The target was the flagellar FliJ protein.

Target sequence: MKKFEFPLERVLEIRRLHKMLAEEKLGEAQRNENAVKSRLNAAREAREEAAREMRSALSGRLDSQLMKSMMRFSESIDNEIFRHTTDLKAKSEITRKAREVAIRRTQEERALEKHRENKLREYMEAFWWEQAKALDEIGADRFLRAKER

Starting binder: MSEQQRLLLEIFDELWSVDDRIIRRAEVSILDDDPPPGDPPRPPEPDPEEEEEDREELEEILELIEEAARQMGEEYAEVFAWFARSVRRRLR

A model of the two together, with the target as the first chain:
Amino acid sequence: MKKFEFPLERVLEIRRLHKMLAEEKLGEAQRNENAVKSRLNAAREAREEAAREMRSALSGRLDSQLMKSMMRFSESIDNEIFRHTTDLKAKSEITRKAREVAIRRTQEERALEKHRENKLREYMEAFWWEQAKALDEIGADRFLRAKER
Amino acid sequence: MSEQQRLLLEIFDELWSVDDRIIRRAEVSILDDDPPPGDPPRPPEPDPEEEEEDREELEEILELIEEAARQMGEEYAEVFAWFARSVRRRLR
């Protein structure tokens, strides 16, 4: 019995490669996006701490030089949040586009993979039919002959 | 705690609340997950009506700060003046 051969095997290999490359690009985009999210969260925490420090300073002896310093620091944190928020928006769009490509490549690969599975099933049915035929030999008409297309 | 310090803290808390709301709204608008495939795109920018409401509230807080600065002693007036400058930068 001939071994199983799938005529589009090389095309399937190419689609698997395209899927893998798209998944890798999506992973890179997600890591870049997550890095910006982490920096944004750190800036938010710094902002909350700065507010606590300002409340403490306002509850004690007022010091105009300390207040100036704290306001400048708070402005720096707010600027950082703005920059990271803008960057996150850009990174999120890149992730969205990479996800669309990965989905498309996965669907393309899966469609051809299903086709290969169907061809393998047809081959295996033919193989088992030949084994059953070899055991039953001599011309008997059985329900197994109904498998002929 | 002096009555003047209490007023200063109240003004700071009001300013913080407005700022926090503005920042959180902007971040939520950007940080939300992408919509499911096929859904309409999310608006990428702040709602102009919400932005105007925030501006109006900041202007009200600025008036309170400036009035307090005129009424307080020299030490507190300087602190309120810095708050007022900070609010004015946000209104640009």

All structures and effects on binding described here were computational predictions, and none was measured.

The first mutant, A26E, scored about level with the starting design. Binder A26, in helix 1, had no steady contact, whereas the glutamate formed a salt bridge with target K89. However, the binder shifted and its D20 lost a salt bridge with target R47, so gains and losses may have cancelled. The mutation was not kept.

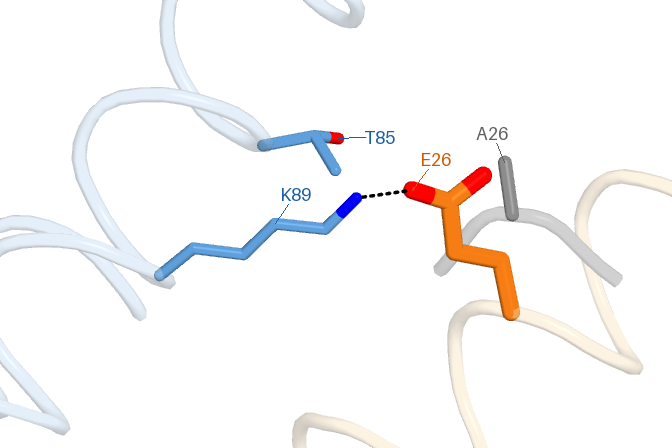
A26E is shown by target T85 and K89, with the old side chain gray, the new one orange and target residues blue. Throughout, dashed lines are the polar contacts of just the one model drawn; a bond that most other predictions lack is treated as absent in the text.

With W16F+W82I, predicted binding was stronger than at the start. In helix 1, the smaller F16 still lay against target R47 and A51 but gave up E48. In helix 3, W82 had only grazed target M71, while I82 packed against both K68 and M71. The compact isoleucine may have fitted this surface better, though neither mutation was tested alone. Both were carried forward as the best design so far.

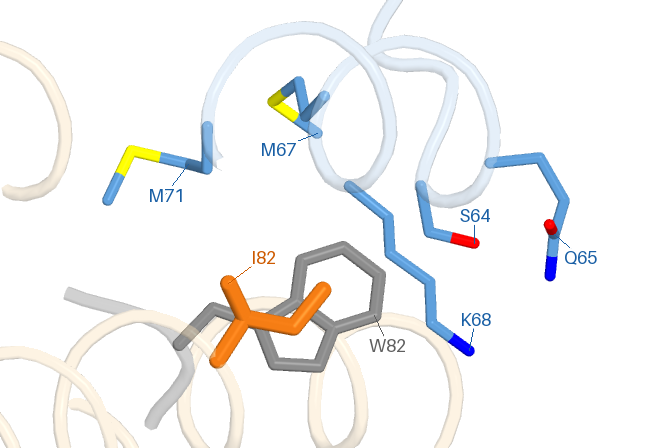
W82I is shown with target S64, M67, K68 and M71.

L9W+E27Y scored below that design. In helix 1, W9 kept the leucine's contact with target L58 but not with R55. E27 had paired with target R44 and rested on T85, whereas the uncharged tyrosine found no lasting partner. The binder also shifted, and either mutation could have been responsible.

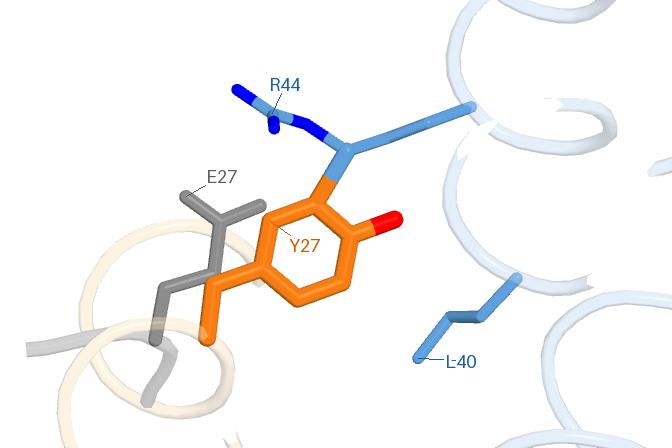
E27Y is shown near target L40 and R44, with the old binder overlaid on the new pose.

I30D made predicted binding far weaker. Late in helix 1, I30 had packed against target T85 and K89. An aspartate might seem a natural partner for that lysine, but it held neither residue and the binder moved. This spot probably needed nonpolar bulk, which can lie along the hydrocarbon part of a lysine.

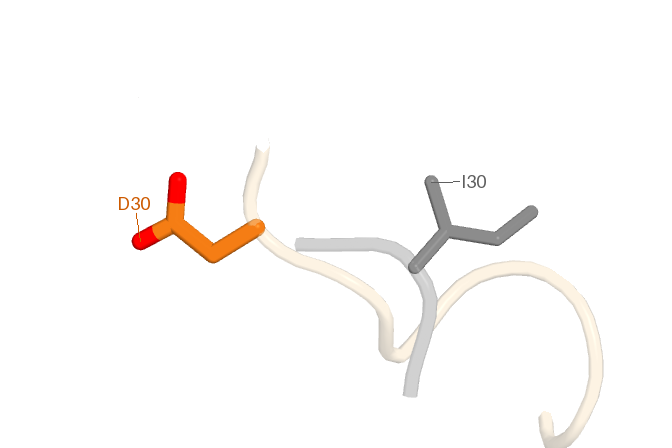
I30D is shown with the old binder overlaid on the new pose.

Q5Y scored far below the best design so far. Near the beginning of helix 1, Q5 had hydrogen-bonded to the backbone of G60 in a target loop. The mutant could not be placed reliably on the target, so there were no new contacts to explain the result.

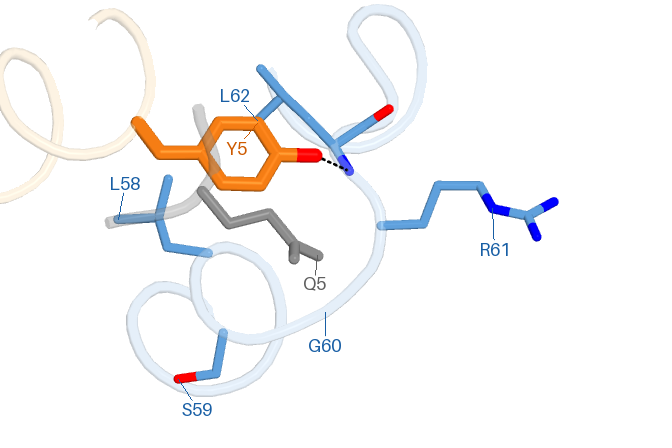
Q5Y is shown beside target residues L58 to L62.

Predicted binding was weaker for L31E+R89H. L31, in helix 1, had rested against target T85 and L88, and R89, in helix 3, had formed a salt bridge with target E75. Neither replacement kept a steady contact. Glutamate suits nonpolar packing poorly, and histidine is shorter than arginine and mostly uncharged, so both may have contributed.

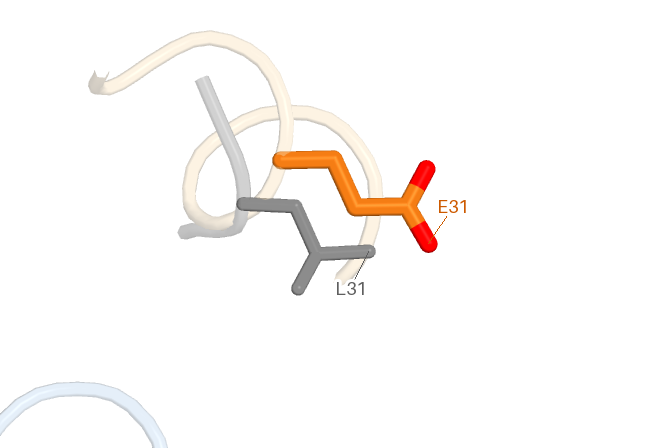
L31E is shown with the old binder superimposed on the new pose.

D32E left predicted binding essentially unchanged and was not kept. At the end of helix 1, both acidic side chains only brushed target K89, so the extra length apparently offered little.

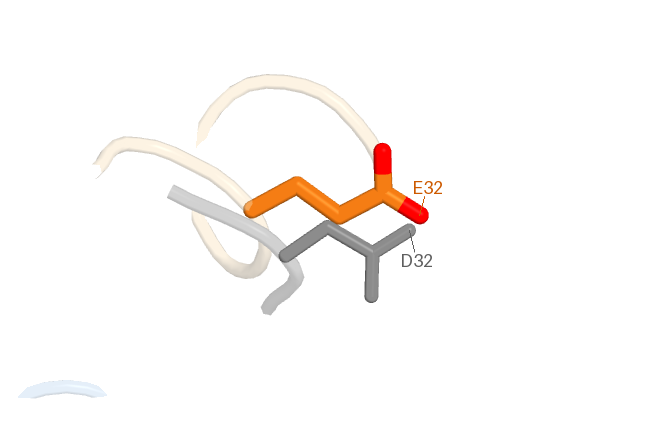
D32E is shown in close-up on the binder.

The mutant E27H+Y76V scored below the best design so far. H27 touched target L40 and R44 and hydrogen-bonded to the arginine, but the salt bridge was gone. In helix 3, Y76 had leaned on target L62, which the short valine scarcely reached. Lost charge pairing, lost packing or both could explain the drop.

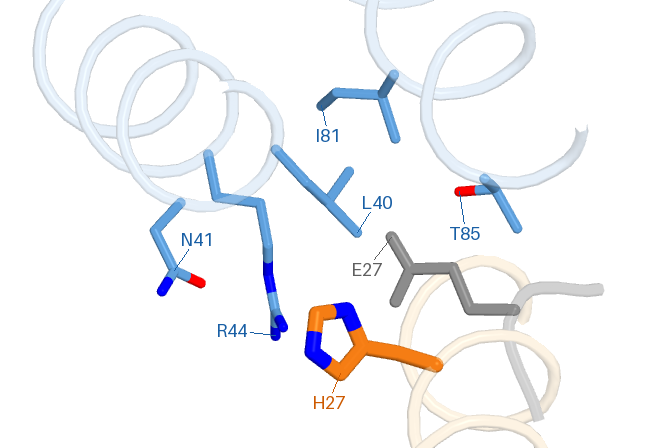
E27H is shown with target L40, R44 and T85.

For Q5F, predicted binding was far weaker. Phenylalanine's side chain cannot make the hydrogen bond that Q5 made to the target G60 backbone, and no dependable binding arrangement emerged. Together with Q5Y, this suggested that an aromatic ring was poorly tolerated here, with or without a hydroxyl.

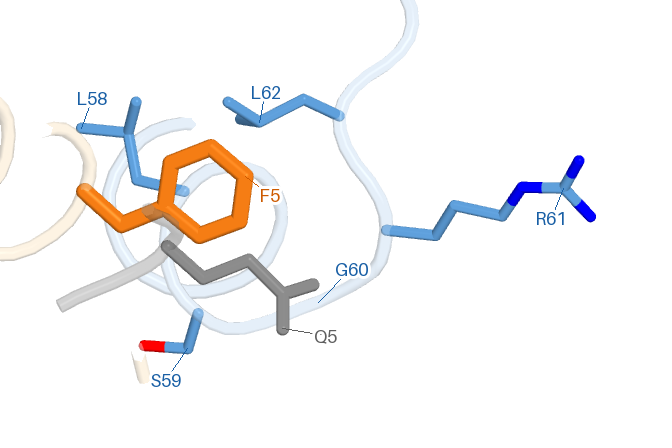
Q5F is shown beside target residues L58 to L62.

F12I scored below the best design so far. From helix 1, the F12 ring had spanned target A51, M54, R55 and L58. Isoleucine reached only M54, and the binder shifted, suggesting that this largely nonpolar patch needed a broader side chain.

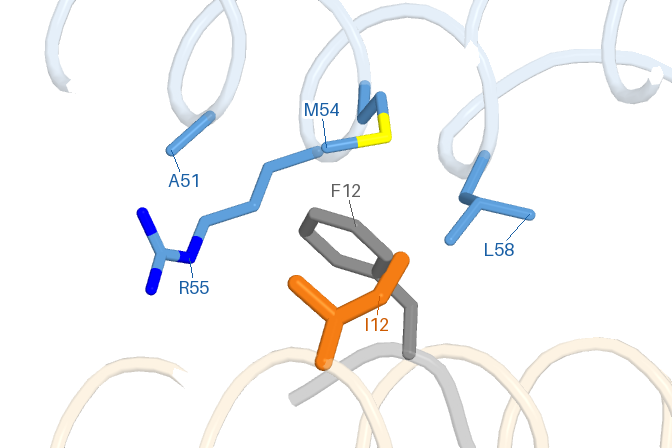
F12I is shown with target A51, M54, R55 and L58.

D19K made predicted binding far stronger. In the middle of helix 1, D19 had held a negative charge close to the equally negative target D78. The lysine only skimmed target R47, M71, E75 and D78, so the gain probably came from relieving repulsion more than from any firm new contact. Elsewhere, binder F16 gained a backbone hydrogen bond with target R47, and binder Q5 exchanged the backbone of target G60 for that of S59. D19K joined W16F+W82I in the best design so far.

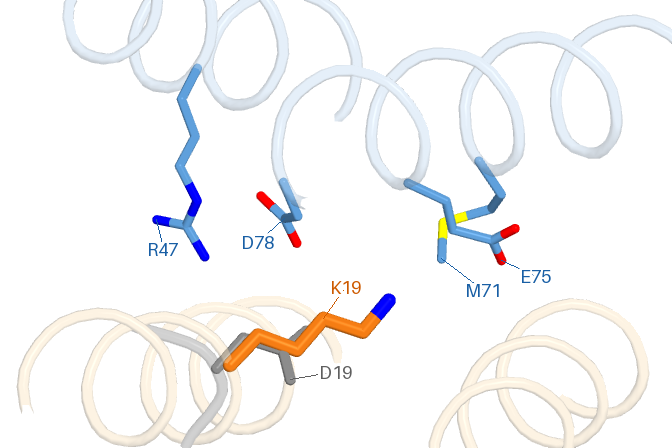
D19K is shown among target R47, M71, E75 and D78.

Q5R+L9I scored about the same as this new design. R5 retained the glutamine's hydrogen bonds to the backbone of target L58 and S59, added one to G60 and lay against L62. I9 kept target L58 but traded R55 for S59. A flexible hydrogen-bond donor thus seemed acceptable at position 5, although the two mutations could have offset each other. Neither was kept.

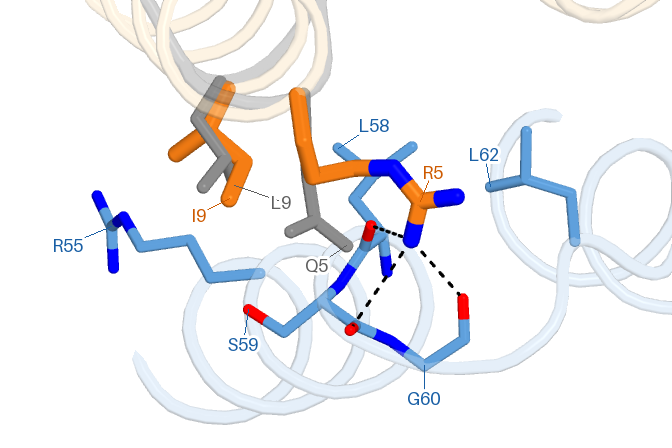
Q5R+L9I is shown with target R55, L58, S59, G60 and L62.

With F12Y, predicted binding hardly changed. Tyrosine lost target A51 but still covered M54, R55 and L58, apparently preserving the broad packing that isoleucine could not. The design retained F12.

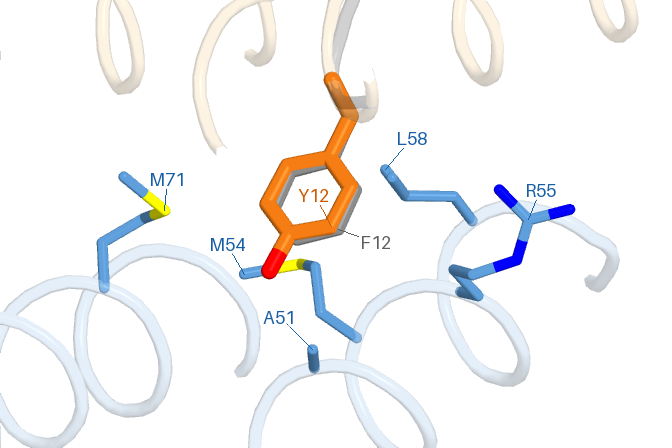
F12Y is shown against target A51, M54, R55 and L58.

F12Y+D33P scored on a par with the best design so far. Y12 packed as in the previous mutant. In the loop after helix 1, proline removed the backbone hydrogen bond between binder D33 and target K89. The neighboring binder residues may have compensated, since D32 gained a backbone hydrogen bond and D34 a salt bridge with that lysine. The pair was not carried forward.

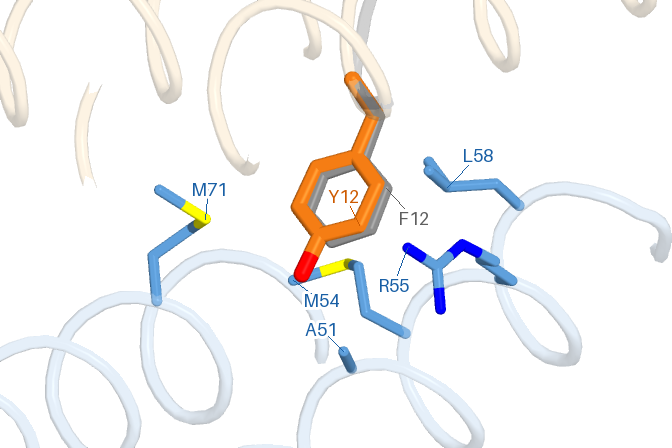
F12Y, from F12Y+D33P, is shown with target A51, M54, R55 and L58.

Predicted binding was weaker after A26S. Alanine had lightly touched target F82, and the more polar serine just grazed T85. Binder L31 lost its packing against target T85 and L88, yet binder K19 gained a salt bridge with target D78. These mixed changes did not clearly explain the result.

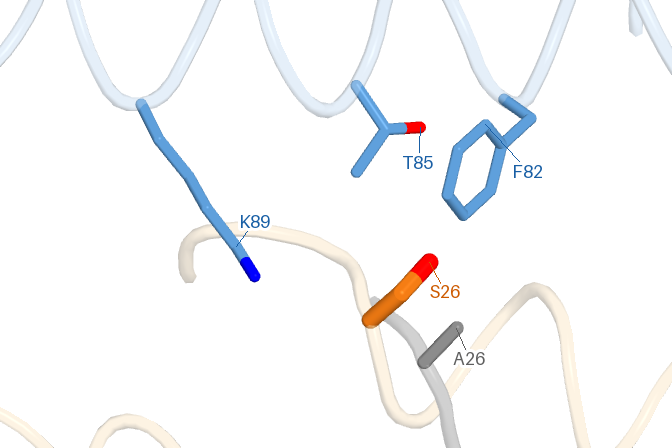
A26S is shown near target F82, T85 and K89.

I82L scored far below the best design so far. In that design, I82 nestled against target S64, M67, K68 and M71, whereas leucine held only K68 and M71. Binder Q5 also lost its hydrogen bonds to the backbone of target L58 and S59, gaining one to G60. Because leucine and isoleucine differ in branching but not size, shape probably mattered here.

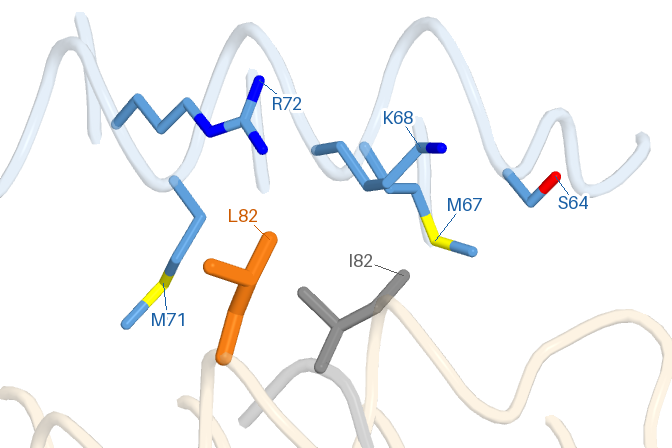
I82L is shown with target S64, M67, K68 and M71.

The best design overall was W16F+D19K+W82I, which scored far above the start and had a confidently predicted interface.

Final sequence: MSEQQRLLLEIFDELFSVKDRIIRRAEVSILDDDPPPGDPPRPPEPDPEEEEEDREELEEILELIEEAARQMGEEYAEVFAIFARSVRRRLR

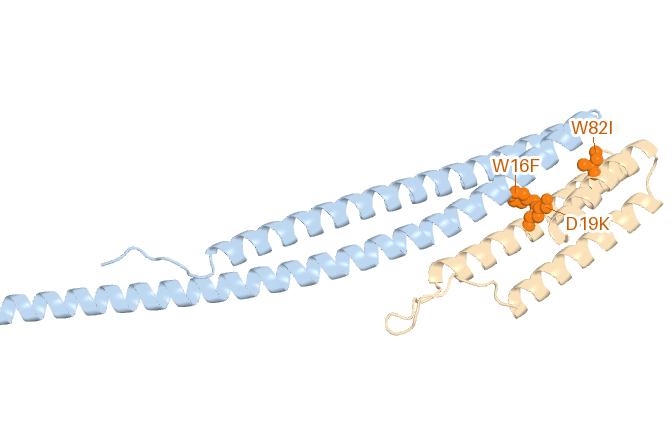
The whole final complex is shown with the target pale blue, the binder pale orange and the side chains of W16F+D19K+W82I as orange spheres.

For this target, the predictions favored well-fitted nonpolar packing supported by complementary charges. In binder helix 1, that meant an aromatic ring at position 12 against target M54, R55 and L58, flanked by L8, L9 and F16. Farther along, it meant nonpolar side chains at binder positions 30 and probably 31, against target T85, L88 and K89. In helix 3, isoleucine was preferred to leucine at position 82, facing target M67 and M71.

Among polar residues, the predictions favored lysine over aspartate at binder position 19, near target D78, and a flexible hydrogen-bond donor at position 5 for the target backbone around S59. The binder's D13, D20, E27 and R89 paired with target R55, R47, R44 and E75, respectively, and seemed worth preserving, although none was mutated alone. The choices predicted to weaken binding included an aromatic ring at binder position 5, isoleucine at 12, serine at 26 and aspartate at 19 or 30.